The target was a TerB family tellurite resistance protein from Bacteroidota. Its binding site consisted mainly of two helical stretches, flanked by loop residues near the two ends of the chain.

Target sequence: MKTRKFNKVIAGYHILMIISNSDGEFSPEEGLMMVDYLSESFPFNVNLDNELEELSKLPRDEYYNHFVKAMGDFYEDSTEKERIDFLNKAVKMVIADKKITVEENQFLNELFNGWDIEHLEG

The starting design was a helical minibinder of 90 residues: STPPEIVRRLEELVARVNELIAEIAAALGSASKEALRAGIKEARKVLRKLHFLAVEAEEDGDISKAEGDRLIRIVMDRRRQVKELKRRVQ

Folding the sequences together gives this model.
Amino acid sequence: MKTRKFNKVIAGYHILMIISNSDGEFSPEEGLMMVDYLSESFPFNVNLDNELEELSKLPRDEYYNHFVKAMGDFYEDSTEKERIDFLNKAVKMVIADKKITVEENQFLNELFNGWDIEHLEG
Amino acid sequence: STPPEIVRRLEELVARVNELIAEIAAALGSASKEALRAGIKEARKVLRKLHFLAVEAEEDGDISKAEGDRLIRIVMDRRRQVKELKRRVQ
């Protein structure tokens, strides 16, 4: 059975949640924080509660592939400006926590590489 | 798309990126920088398609985990090669 195709809002939620929770513990509080981040970039009325439940069931060893799937769906539903704006927010989120983990750096690097973005001065 | 169609598409993308890399490498001393940069841009586009399709195919069960892992290793290796070619074009 084919996996569900994400629109850019859903894909963005999955991307940010995996970056912020590489240890696999997703909370409703973090989910609400990601809604706030996404609302700054996109008007939306999509319910994201089902997305938190889906992420909570995801085995940790599938996070990389799931992340890349979400990256691909976001790419297909977004403009380059939207991808650059989203990447700026993801970097801000990681920096705000002050302790950048190896996993966070790996996921951020994947966004840069997979979206072919070298610089954020847009 | 069906599993045989997805596998064929993945094979086409691998072959296409290999072809592009070989063409760029062979043309380094003779082609214009504009032509080389266009080739590099196309190779990056093909790599992006291959990367996303390989992961989607594995998640859908159209290819095995081992096949998906192999394709990801190919993507990472070819990505390194394209970056080196870009450096040499500059």

Helix 2 of the binder lay along the target helix spanning Y64 to Y75, reaching target K2 and T3 at one end and D116 and E118 at the other. Helix 3 faced target E110, N113 and E118. Nothing was tested at the bench; all structures and effects on binding were a model's predictions. Each design was compared with the reference, meaning the best design so far, initially the starting sequence.

## Design 1: R44→P

Binder R44, in helix 2, rested against target D116 and formed salt bridges with D116 and E118. Replacing it with proline was predicted to impair binding. The variant could not be placed reliably on the target. Proline lacks a backbone amide hydrogen and may have distorted the helix.

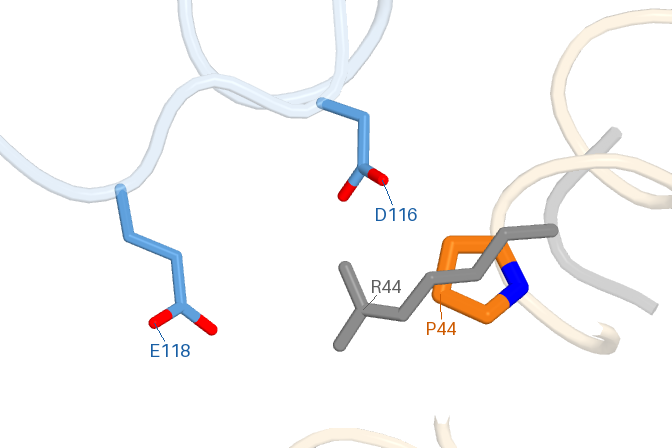
R44→P beside target D116 and E118, with the old side chain gray, the new one orange and target residues blue. Throughout, dashed lines are the polar contacts of just the one model drawn; only those that persist from model to model count as bonds in the text.

## Design 2: R44→W

The same salt-bridging arginine was changed to tryptophan. This mutation was predicted to impair binding severely. No dependable arrangement of the complex emerged, but a bulky, rigid ring plausibly suited the acidic target loop much less than a flexible polar chain.

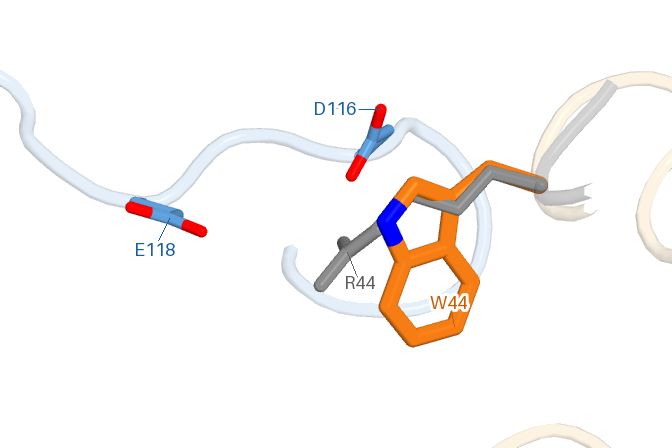
R44→W, laid onto the reference pose, near target D116 and E118.

## Design 3: F52→D

Binder F52, in helix 2, nestled among target V68, M71, G72 and Y75. Aspartate here was predicted to impair binding greatly. Its contacts remained uncertain. The mutation probably removed a ring that filled the space above the glycine, while putting a charge against a largely nonpolar patch.

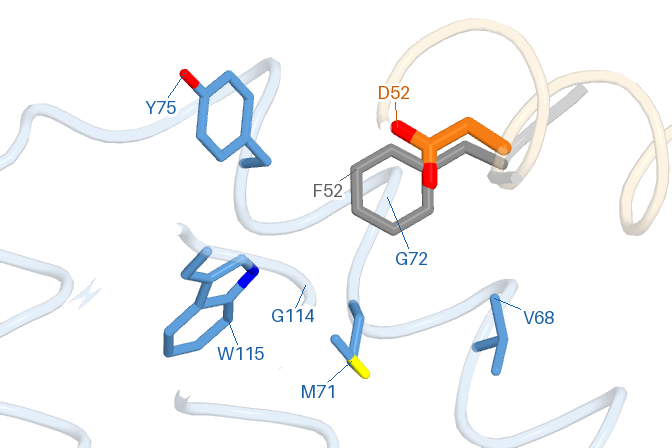
F52→D, superimposed on the reference pose, with target V68, M71, G72 and Y75.

## Design 4: D60→L

At the end of helix 2, binder D60 lay against target K2 and hydrogen-bonded to both the backbone and side chain of T3. A change to leucine was predicted to impair binding. L60 retained only packing against T3. Leucine resembles aspartate in shape but has no polar atoms in its side chain, so the lost hydrogen bonds were the likely cost.

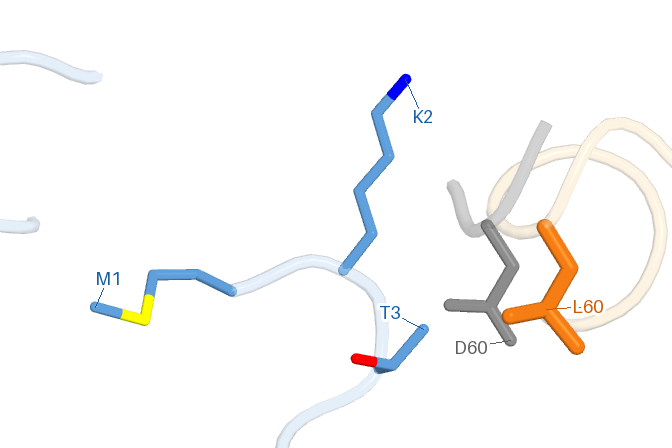
D60→L with target M1, K2 and T3.

## Design 5: D60→Y

Tyrosine next replaced the aspartate that held target K2 and T3. It too was predicted to impair binding, and the model settled on no clear pose. Both results suggested that the target's N-terminal segment favored a compact hydrogen-bond acceptor.

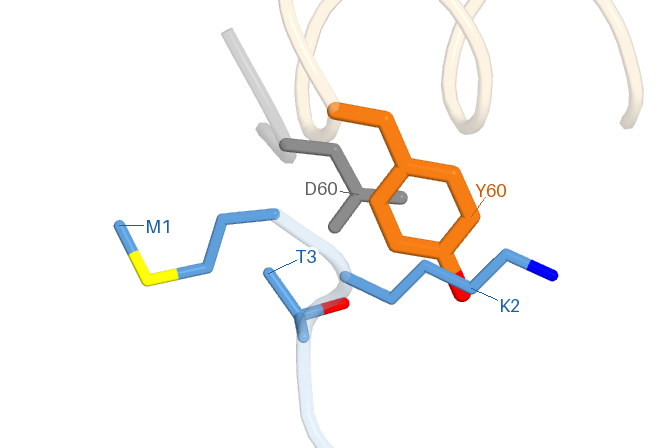
D60→Y next to target M1, K2 and T3.

## Design 6: K86→M

Binder K86, in helix 3, formed a salt bridge with target E118. With methionine in its place, predicted binding was essentially unchanged, and the reference kept lysine. M86 only grazed E118. The bridge apparently contributed little, as is common at an interface edge, where water competes for charged groups.

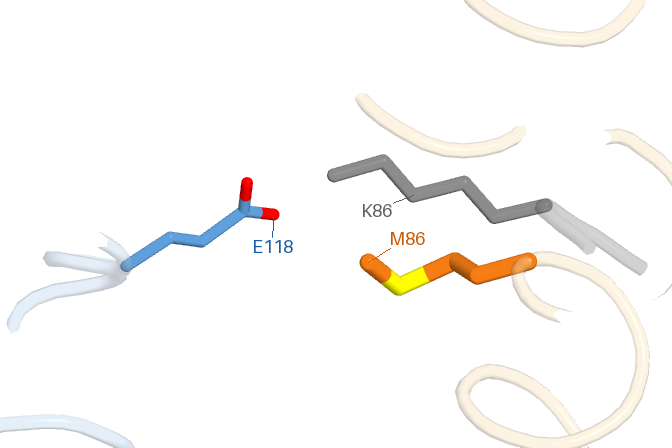
K86→M opposite target E118.

## Design 7: R44→Q

Glutamine replaced binder R44, the partner of target D116 and E118. Predicted binding stayed about level, and the mutation was not retained. Q44 still leaned on D116 but made no salt bridges, while binder E59 gained contact with target T3. A neutral, helix-compatible polar residue seemed sufficient, so lost charge alone was unlikely to explain designs 1 and 2.

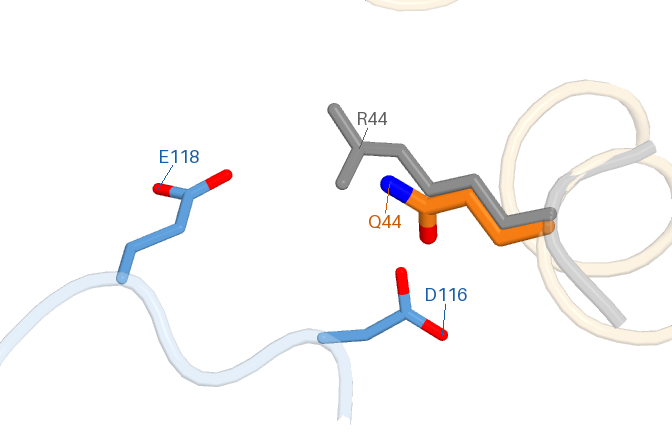
R44→Q with target D116 and E118.

## Design 8: E59→M

Binder E59, in helix 2, touched target N65 and hydrogen-bonded to the backbone of H66. Methionine was predicted to improve binding greatly, and this design became the reference.

M59 fitted among target T3, N65, H66 and K69. Elsewhere, binder D62 gained a salt bridge with target K2 and binder I72 met target Y64, while binder R44 lost its bridge to D116. Polar residues also carry carbon surfaces, and methionine's flexible chain probably covered these without the cost of stripping water from a charge.

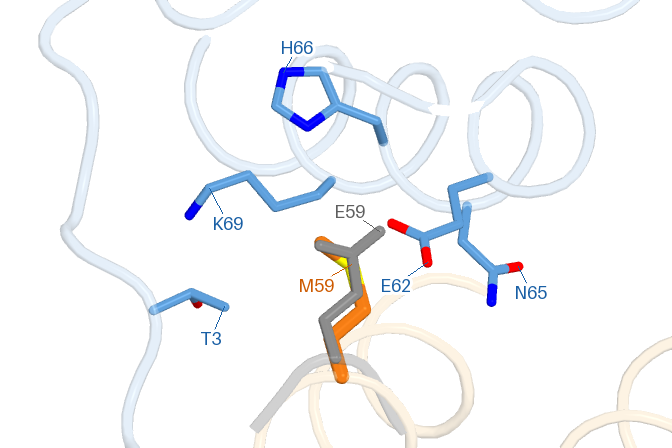
E59→M among target T3, N65, H66 and K69.

## Design 9: I72→K

In the new reference, binder I72 in helix 3 sat against target Y64. Mutation to lysine was predicted to improve binding, and the design, carrying E59→M + I72→K, became the reference.

K72 kept the Y64 contact and added a hydrogen bond to target N65, although binder K83 lost its bond to target N113. Lysine probably served two purposes, with its carbon chain meeting the ring and its amino group reaching a polar partner.

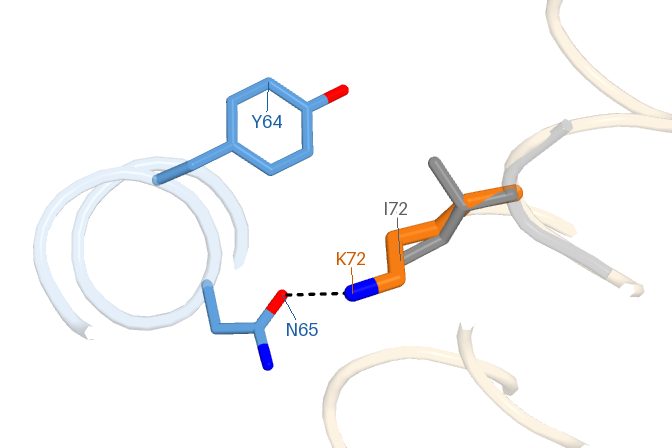
I72→K beside target Y64 and N65.

## Design 10: M59→E

Binder M59, surrounded by target T3, N65, H66 and K69, was returned to glutamate. The reversal was predicted to impair binding sharply. E59 contacted N65 and K69 and recovered the bond to the H66 backbone, but no longer packed against T3 or H66. One hydrogen bond apparently could not replace methionine's broader fit, even with K72 present.

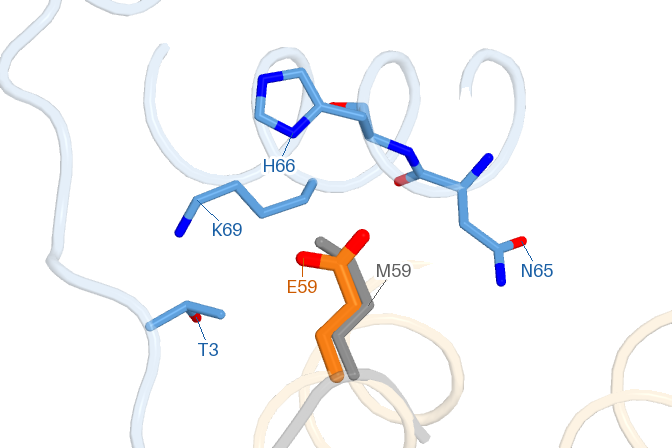
M59→E with target T3, N65, H66 and K69.

## Design 11: R48→V

Binder R48, in helix 2, hydrogen-bonded to target Y75 and lay across Y75 and G114. Valine made little difference to predicted binding and was not carried forward. V48 still touched Y75, and binder F52 gained contact with target W115. Either the hydrogen bond mattered little or the new packing offset its loss.

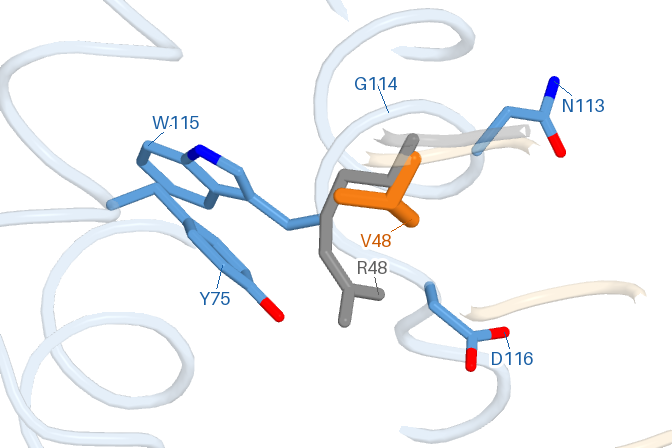
R48→V near target Y75, G114 and W115.

## Design 12: R44→D

Binder R44, which in this reference again bridged both target D116 and E118, was mutated to aspartate. The charge reversal was predicted to impair binding. D44 sat against the similarly charged D116, and binder H51 lost a hydrogen bond to target E110. Since neutral glutamine had been tolerated, repulsion was a likelier cause than the missing salt bridges.

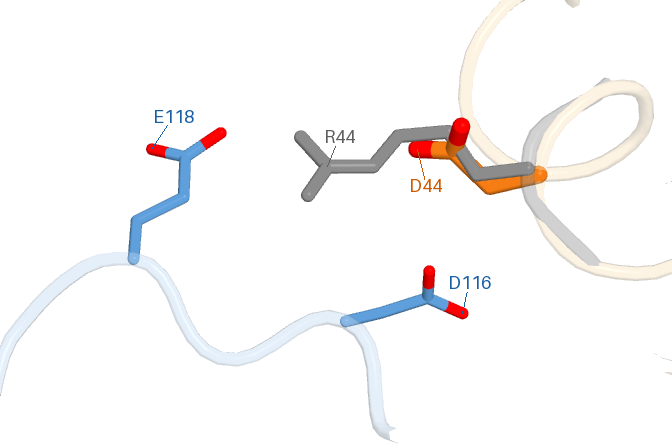
R44→D facing target D116 and E118.

## Design 13: M59→Y

Tyrosine took the place of binder M59 among target T3, N65, H66 and K69. The mutation was predicted to impair binding strongly. Y59 touched T3 and H66 and hydrogen-bonded to H66, but left N65 and K69, and binder K72 lost its packing against target Y64. The site seemed to require a pliable nonpolar chain, whose shape a flat ring could not copy.

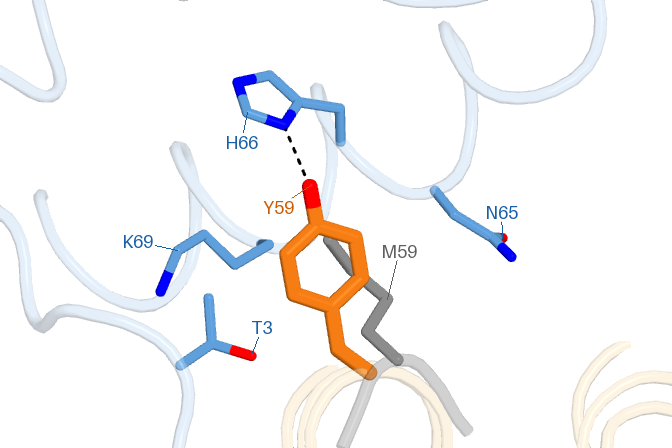
M59→Y among target T3, N65, H66 and K69.

## Design 14: H51→R

Binder H51, in helix 2, hydrogen-bonded to target Y64 and E110 and rested on V68. Arginine at this position was predicted to impair binding severely. R51 kept the Y64 and V68 contacts and formed a salt bridge with E110, but binder R79 lost its own bridge to that residue. The two arginines may have competed for one carboxylate, so that an attractive new contact displaced a more useful one.

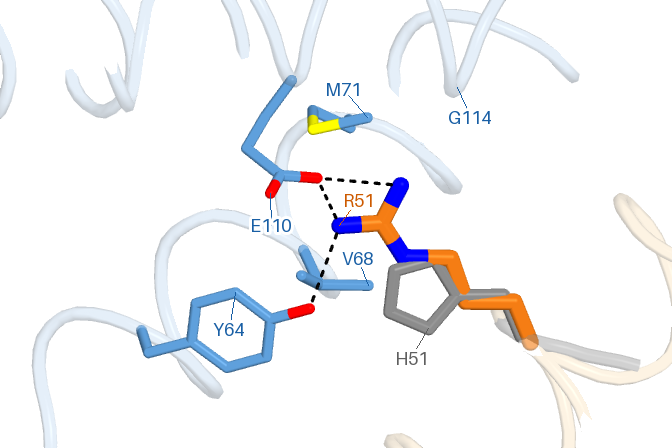
H51→R with target Y64, V68 and E110.

## Design 15: R79→Y

From helix 3, binder R79 paired with target E110 and lay against N113. Substituting tyrosine was predicted to impair binding greatly. Y79 merely brushed target N113 and G114, and binder H51 also lost its bond to E110. The arginine therefore appeared to support a small polar network around that glutamate.

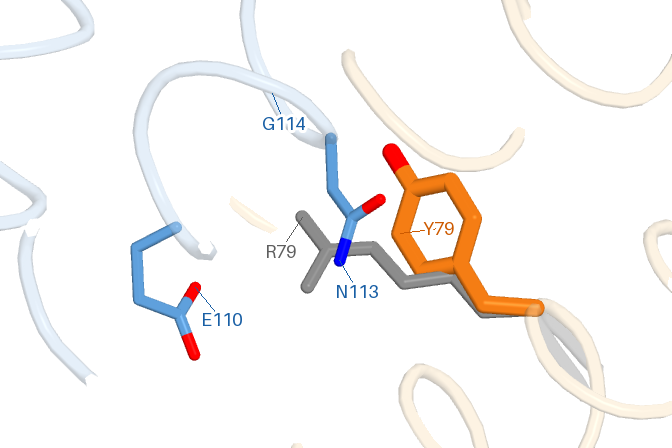
R79→Y near target E110, N113 and G114.

## Design 16: P4→E

Binder P4, in helix 1, had no persistent contact with the target. Glutamate left predicted binding much as it was, and the reference stood. E4 made no lasting contact either, consistent with a position outside the interface.

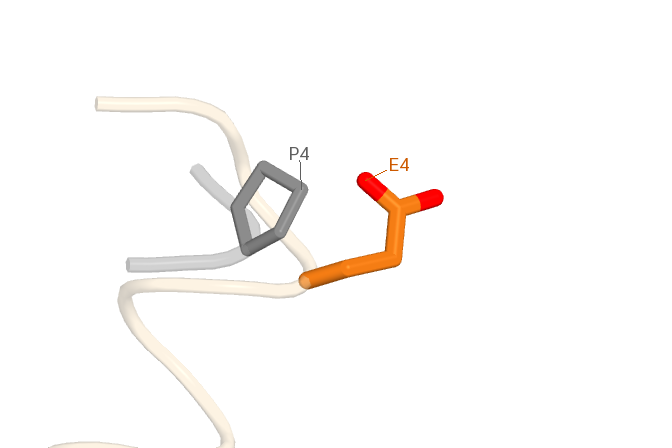
P4→E, with no target residue close enough to be drawn.

## Design 17: R79→N

Asparagine replaced binder R79, which had reached target E110 and N113. This change was predicted to impair binding by a wide margin. N79 did not engage the target consistently, and the bond from binder H51 to E110 again disappeared. Neither an aromatic nor a short polar residue had substituted for arginine, suggesting a need for both reach and positive charge.

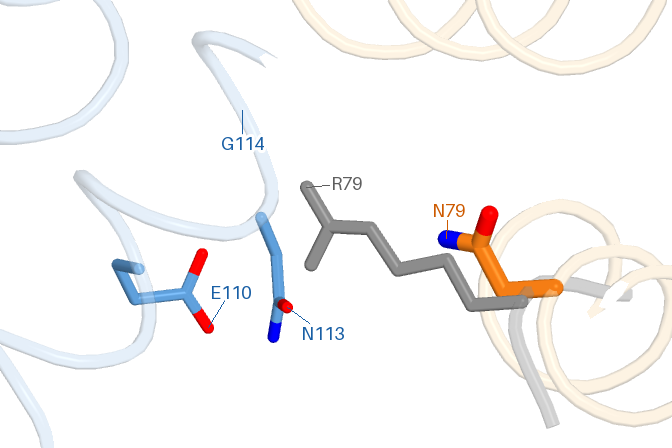
R79→N with target E110, N113 and G114.

## Design 18: E58→L

Binder E58, in helix 2, formed a hydrogen bond with target N65. Leucine here was predicted to impair binding. L58 made only glancing contact with N65, so a polar bond had probably been given up with little packing in return. Unlike neighboring position 59, this one seemed to offer no snug site for a nonpolar chain.

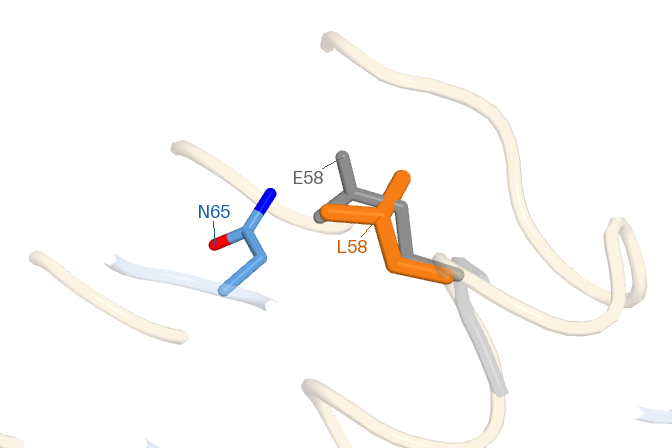
E58→L beside target N65.

## Design 19: D62→Y

Binder D62, in the loop between helices 2 and 3, formed a salt bridge with target K2. Mutation to tyrosine was predicted to be roughly neutral for binding and was not adopted. Y62 hydrogen-bonded to K2, apparently exchanging one polar contact for another of similar value.

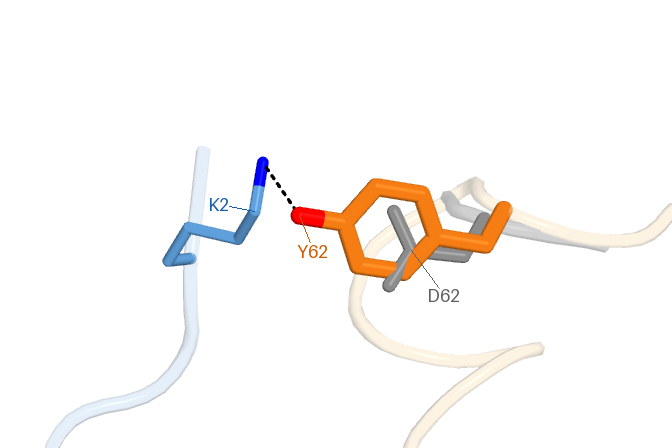
D62→Y next to target K2.

## The resulting interface

The best design overall was design 9, with E59→M + I72→K, a combination predicted to improve binding greatly over the start. Its interface was modelled with confidence.

Final sequence: STPPEIVRRLEELVARVNELIAEIAAALGSASKEALRAGIKEARKVLRKLHFLAVEAEMDGDISKAEGDRLKRIVMDRRRQVKELKRRVQ

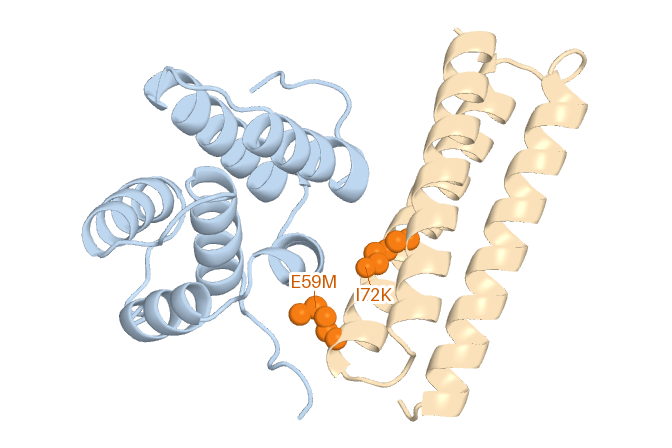
The final complex, with the target pale blue, the binder pale orange and the side chains from E59→M + I72→K as orange spheres.

The predictions favored a binder with two nonpolar anchors on helix 2: the F52 ring against target V68, M71, G72 and Y75, and flexible M59 among target T3, N65, H66 and K69. Around these they favored well-matched polar groups, with binder H51 and R79 sharing target E110, binder E58 and K72 bonding to target N65, and binder D60 holding target T3. Binder positions 44, 48, 62 and 86 each tolerated an uncharged substitute.

The predicted choices to avoid in the binder were an acid at 44, 52 or 59, proline or tryptophan at 44, tyrosine at 59, arginine at 51, and mutations that gave up the polar contacts at 58, 60 or 79.